Recognition of a ketosteroid isomerase family protein by a helical minibinder

The target is a ketosteroid isomerase family protein from Alkalicoccobacillus gibsonii, possibly one domain of the full protein. Its partner is a minibinder of 68 residues. All structures and binding outcomes here come from computation, and none has been measured.

Target sequence: MSNSELGITFIYPNNCGNSPKTVKLKELYQSLIAGNLDLLIESVDDEVLWTLIGDSQIKGKQNLIDKVESYSLEQIDSLVIKSIITHGKLGSVSGKFTLKEDTRDVHFSTTFLFSSVSSKSKIIEIDTYIIRGSV

Starting binder sequence: SFAALLEYIESLRSEEEMKRMRRMLESMLEEMLENGADPRDIMMVFQALRTLSRIMRRHRRRRRRRSQ

A model of the two together, with the target as the first chain:
């Protein structure tokens, strides 16, 4: 019998704390899987540097947004966040997601550098590590 | 009904209406996730949010072209 339980799943760990940056990162991923880019646009600096480790480097906010749009976020049918860790100007999110027509999990770890410790700071660097199909 | 919700979302024309709907749906989604609502209901709200996001992007592209 074919698998027909397609649905969007968002799982968030209980023990990540409630710092402003932790909450922002949770909300960022929730908005992205809902196809809403507004928080991302608001959150990144005009001169943001996004490194897809082992793949490419994207410089600038508009280029980052264009790249994210190219991924067709509507194809994500589950997102499991395993951890969000924040300290000072740094944040890290790790987890996995699946795509509608791909049964393999995509595992990721993303490190964020914020411009300051302020709750209004912008993300100035993003490093993303992606592994498909293992573990 | 969900079909009626999607049809209503498709009828929205102003960014203010769209943002209000998004806030309502996001609030509903967060409450549903905290309370462990039925996964099918969660899926429907996510799909409504994705539809709204597509409409907002289309609206913004049209407005951006006009303002240039």
């Amino acid at each position: 019998m074919s698998n027909s339980e397609l649905g969007i799943t968002f799982i968030y760990p209980n023990n990540c704390g409630n710092s402003p940056k932790t909450v922002k990162l949770k909300e960022l991923y929730q908005s992205l899987i809902a196809g809403n880019l507004d928080l991302l646009i608001e959150s990144v600096d005009d001169e943001v540097l996004w490194t897809l480790i082992g793949d490419s480097q994207i410089k600038g906010k508009q280029n980052l947004i264009d790249k994210v749009e190219s991924y067709s976020l509507e194809q994500i049918d589950s997102l499991v966040i395993k951890s969000i860790i924040t300290h000072g100007k740094l944040g890290s999110v790790s987890g996995k997601f699946t795509l509608k027509e791909d049964t393999r999990d995509v595992h990721f770890s993303t490190t964020f550098l914020f411009s300051s410790v302020s709750s209004k700071s912008k993300i100035i660097e993003i490093d993303t590590y992606i592994i498909r199909g293992s573990v | 009904s969900f079909a009626a919700l999607l049809e209503y979302i498709e009828s929205l024309r102003s960014e203010e209406e769209m943002k209000r709907m998004r806030r309502m749906l996001e609030s509903m989604l967060e409450e549903m996730l905290e309370n462990g609502a039925d996964p099918r209901d969660i899926m429907m709200v996510f799909q409504a949010l994705r539809t709204l996001s597509r409409i907002m992007r289309r609206h913004r592209r049209r407005r951006r072209r006009r303002s240039q």

The site combines a nonpolar patch, formed by target I8, F10, I33 and A34, with a polar border that includes N36, D38 and exposed backbone. At the start, binder L33 on helix 2 and F46 and L49 on helix 3 cover the patch. Binder R22 and E26 hydrogen-bond to target N36, while binder R22 and R60 form salt bridges with target D38. Binder R50, S53 and R57 hydrogen-bond to the target's backbone. Each design is made from the running best and judged against it.

The first design carries F46L/R57K, both on helix 3, and the modelled interface improves. Leucine keeps the phenylalanine's contacts with target I33 and A34 but gives up I8 and F10. Lysine loses the arginine's hydrogen bond to the target G35 backbone and only grazes E69. The pose shifts, and binder S53 loses its bond to the target N36 backbone. These losses do not explain the gain, though the binder may sit more comfortably in its new position. Both mutations are carried forward.

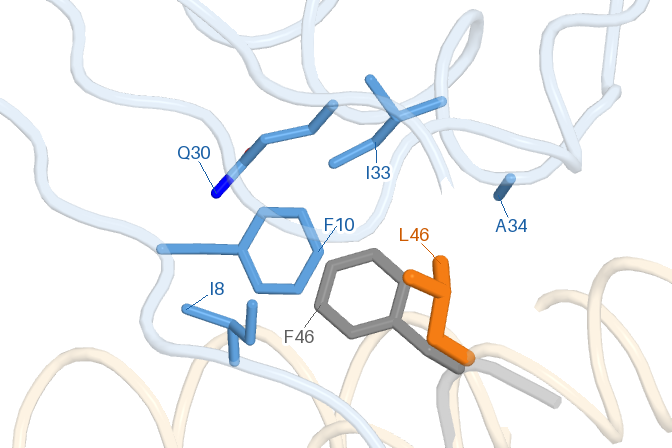
F46L is shown near target I8, F10, I33 and A34, with the old side chain gray, the new one orange and target residues blue. Each close-up shows one of several predicted models, with close polar atoms joined by dashes; only those that persist from model to model count as bonds in the text.

R22T/L46F is predicted to be strongly deleterious. No reliable binding pose emerges, so new contacts cannot be assigned. Threonine is probably too short to reach target N36 and has no charge to pair with D38. Since the starting binder accommodates F46, suspicion falls mainly on R22T.

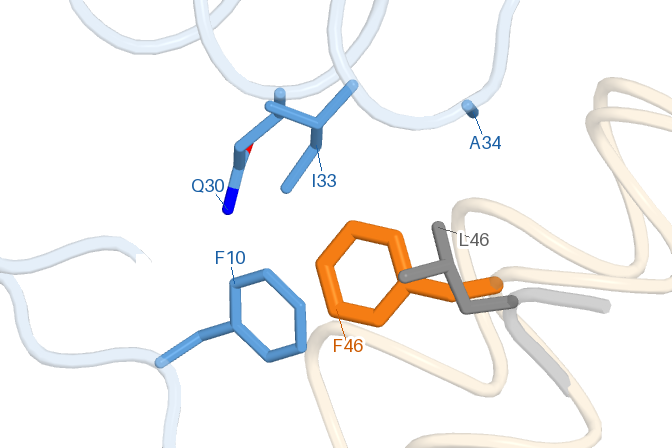
L46F is laid onto the earlier pose beside target F10, Q30, I33 and A34.

With M43L/K57S on helix 3, the modelled interface deteriorates. Binder position 43 trades packing against target L6 for I8, while serine, like lysine, scarcely reaches target E69. Binder R60 gains a salt bridge to that glutamate, but binder L46 loses contact with target I33, which may matter more.

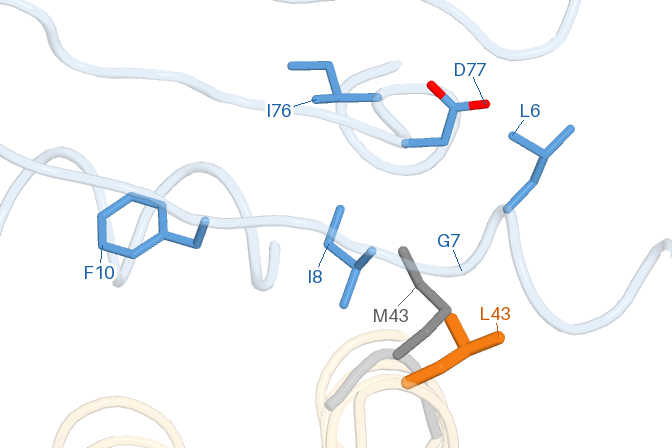
M43L appears with target L6, G7, I8 and D77.

The next design, R22N/K57H, makes the modelled interface deteriorate sharply. The binder cannot be placed with confidence. Its K57 has little contact to lose, whereas its R22 engages target N36 and D38, so removing the long, charged arginine is the likelier cause.

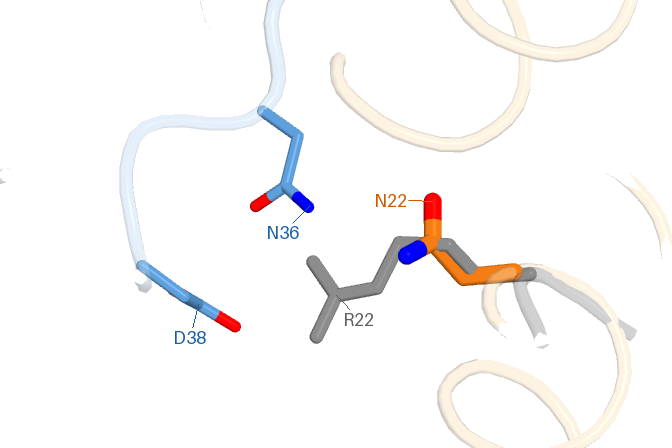
R22N is superimposed on the earlier pose near target N36 and D38.

L33A/M43K is predicted to be neutral. Packing against target F10 and L6, respectively, fades to marginal contact. Meanwhile binder L29 and the backbone of E26 engage target Q30, perhaps in compensation, and binder R50 comes close to the like charge of target K100. The running best stays as it is.

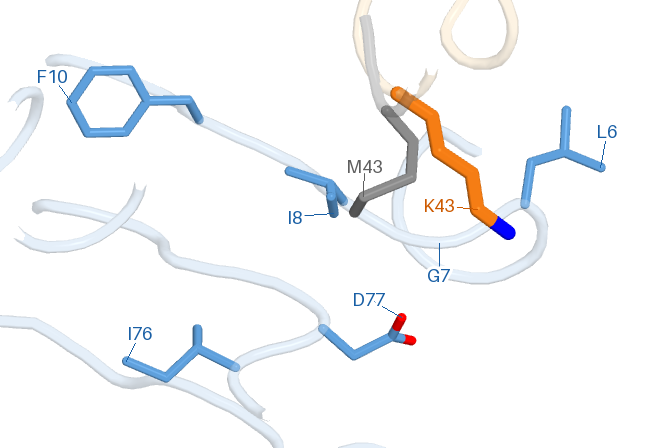
M43K is drawn among target L6, I8, F10 and D77.

The single mutation L29F, on helix 2, is predicted to be beneficial. Leucine makes no steady contact here, but phenylalanine lies against target F10 and I33. The larger aromatic side chain apparently spans a gap to the nonpolar patch and buries more of it. F29 joins the running best.

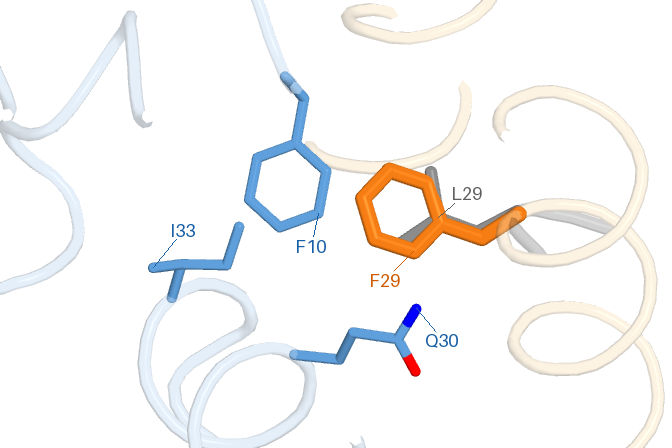
L29F is shown with target F10, Q30 and I33.

For L33F/R60K, the modelled interface deteriorates greatly. The new phenylalanine keeps the leucine's contact with target F10 and adds Y12, and lysine preserves the salt bridge to target D38. The contacts do not account for the result, and neither mutation can be blamed alone.

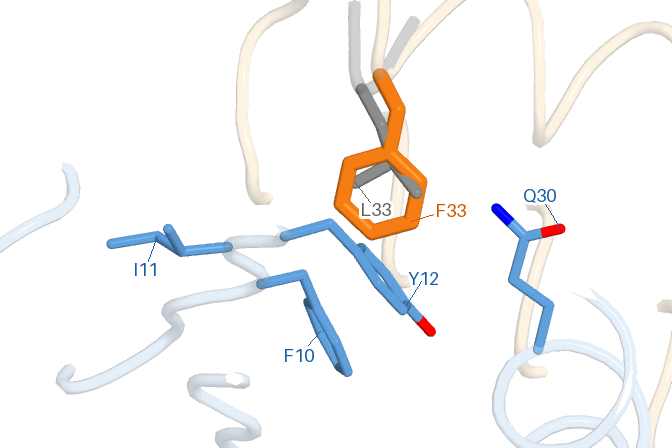
L33F appears beside target F10, I11, Y12 and Q30.

R54W, alone on helix 3, is predicted to be highly deleterious. The arginine has no steady target contact, yet replacing it leaves no dependable pose. A bulky indole may fit poorly near target E74, or the positive charge may help at a distance.

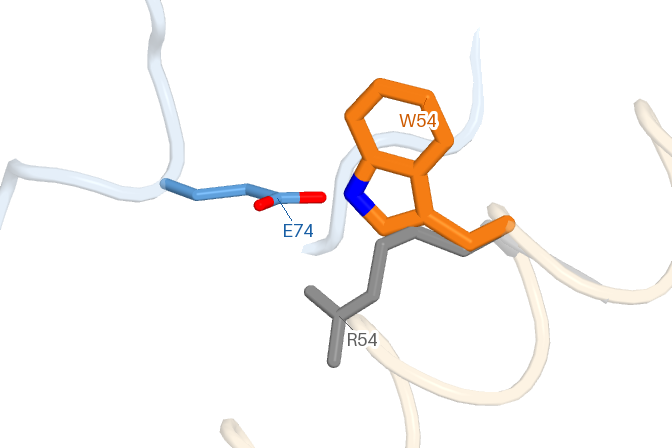
R54W is overlaid on the earlier pose near target E74.

L33K/R50W is also predicted to be strongly deleterious. The binder's placement becomes uncertain, so only the old contacts offer clues. Binder R50 hydrogen-bonds to the backbone of target I33, E74 and I76, a network that tryptophan is unlikely to reproduce. Lysine also puts a charge where leucine rests on target F10. Either change could be costly.

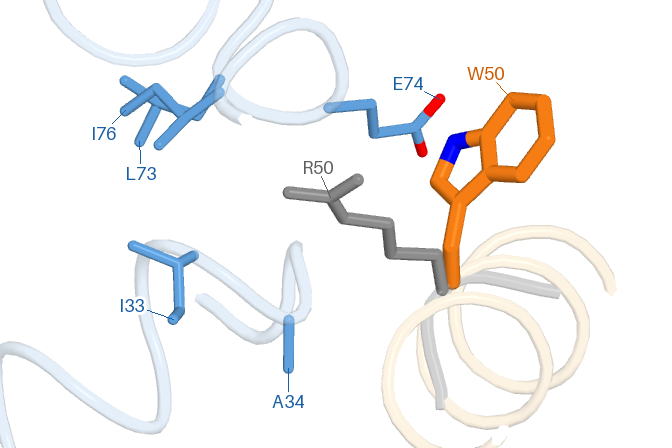
R50W is laid onto the earlier pose among target I33, A34, L73, E74 and I76.

With M43S/Q47Y, a turn apart on helix 3, the modelled interface improves. In the running best, M43 lies against target I8 and D77. Serine retains the I8 contact and hydrogen-bonds to the backbone of target L6 and I8. Tyrosine replaces a glutamine with no steady partner and meets target M1 and I8. Binder F2 and R50 gain packing against target L6 and I8, respectively, while binder K57 loses a salt bridge it had acquired with target E69. A small polar group beside a broad ring plausibly suits this loop, which offers both backbone and nonpolar side chains. The pair is kept.

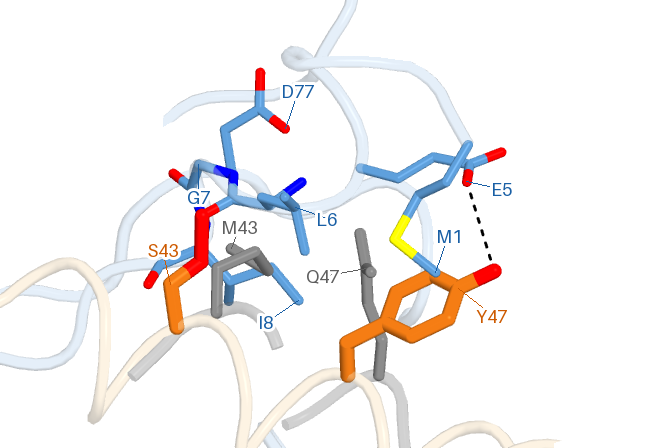
M43S/Q47Y is shown with target M1, L6, G7, I8 and D77.

M32L/R40E is predicted to be beneficial. Binder position 32, on helix 2, has no steady target contact before or after. On helix 3, glutamate rests against target N3, where arginine had no lasting partner. Binder M44 gains contact with target L6, although hydrogen bonds from binder E26 to target N36 and from binder S43 to the target L6 backbone disappear. The gain may reflect closer packing near the target's N terminus or an effect within the binder. Both mutations are retained.

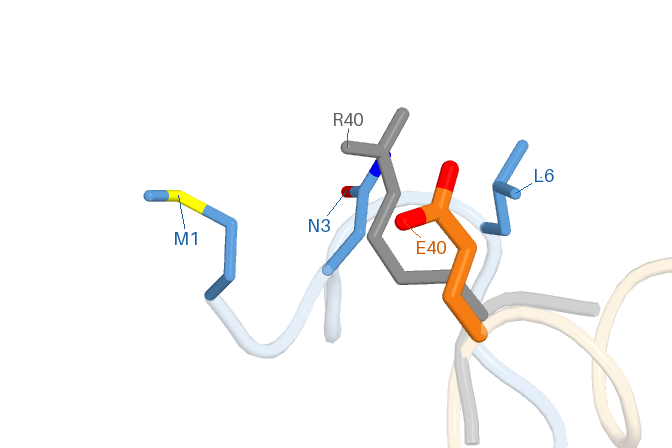
R40E is drawn beside target M1, N3 and L6.

S53N, on helix 3, leaves the modelled interface about as good as before. Serine hydrogen-bonds to the backbone of target A34 and G35. Asparagine keeps the A34 bond and lies against target G35 and N36, while binder R54 gains a salt bridge to target E74. The exchanges appear to balance, and the running best keeps serine.

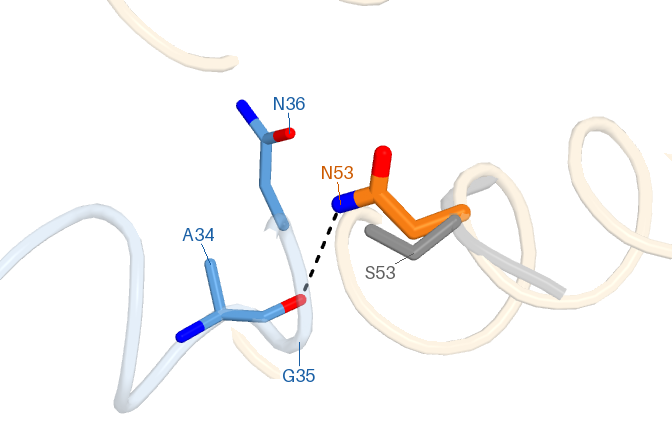
S53N appears with target A34, G35 and N36.

Combining that mutation with one on helix 1, A3E/S53N is predicted to be neutral. The asparagine behaves as before, and the R54 salt bridge recurs. Unlike alanine, binder E3 touches target M1, as does binder F2, and binder E26 regains its bond to target N36. These extra contacts bring no clear benefit, and neither mutation is adopted.

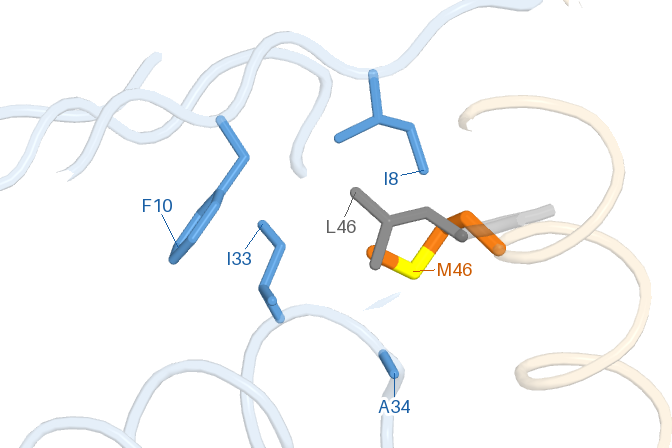
L46M is superimposed on the earlier pose near target I8, F10, I33 and A34.



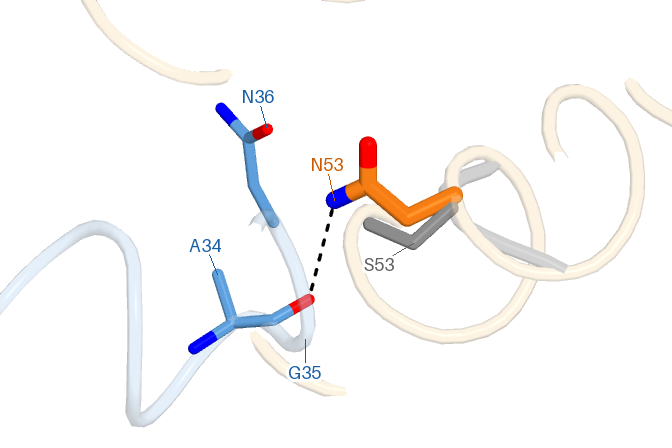
S53N is shown beside target A34, G35 and N36.

On helix 2, R22Q/E26T is predicted to be strongly deleterious. Glutamine only brushes target N36 and D38, losing the arginine's hydrogen bond and salt bridge, and threonine gives up the glutamate's faint contact with N36. Binder E30 loses its links to target K26 and Q30 and approaches the like charge of target E27. Binder S43 loses its bond to the target G7 backbone, although binder L33 gains contact with target Q30. The pattern suggests that R22 helps hold helix 2 in register.

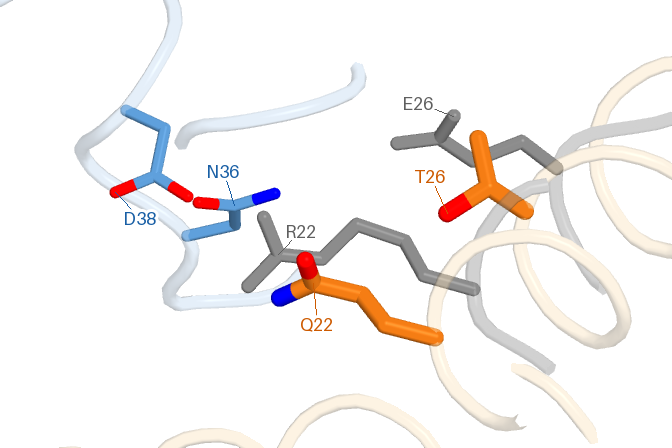
R22Q/E26T is drawn with target N36 and D38.

With E26D/L49I, the modelled interface deteriorates severely. No trustworthy pose remains, although both changes look conservative. Aspartate shortens a side chain that hardly reaches target N36, while isoleucine branches closer to the backbone than leucine and may fit poorly against target A34. Their effects cannot be separated.

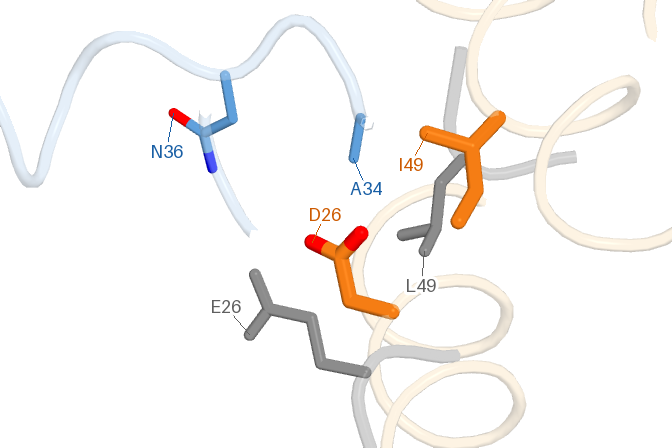
E26D/L49I is overlaid on the earlier pose near target A34 and N36.

The overall best design carries L29F/M32L/R40E/M43S/F46L/Q47Y/R57K. Its interface is modelled with confidence and is predicted to be far better than the starting one.

Final binder sequence: SFAALLEYIESLRSEEEMKRMRRMLESMFEELLENGADPEDISMVLYALRTLSRIMKRHRRRRRRRSQ

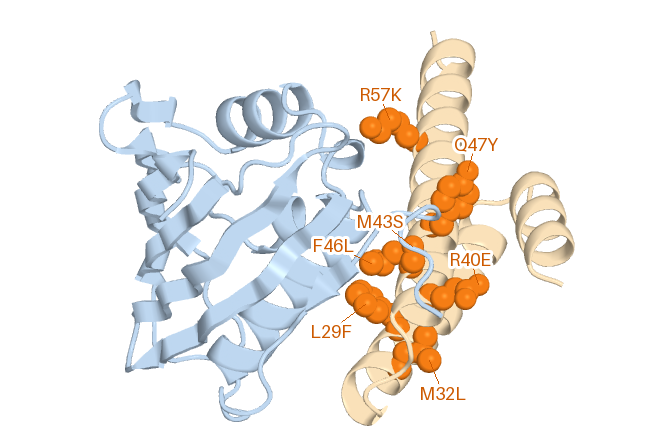
The whole final complex shows the target in pale blue, the binder in pale orange and side chains that differ from the start as orange spheres.

The predictions favor a binder that covers target I8, F10, I33 and A34 with well-fitted nonpolar side chains: an aromatic ring at binder position 29, the only gain traced to a single mutation, and leucines at 33, 46 and 49. Along the target's N-terminal loop they favor a small hydrogen-bonding residue at binder position 43 together with tyrosine at 47, supported by binder E40 and M44. At the polar border, binder R22 supplies reach and charge for target N36 and D38, binder R60 also pairs with D38, and binder E30 meets target K26 and Q30. Arginine at 50 and serine or asparagine at 53 satisfy exposed target backbone.

The predictions disfavor tryptophan at binder position 54. On the less direct evidence of paired mutations, they also argue against replacing R22 or R50, putting large rings at 33 or 53, or reshaping the leucines at 46 and 49.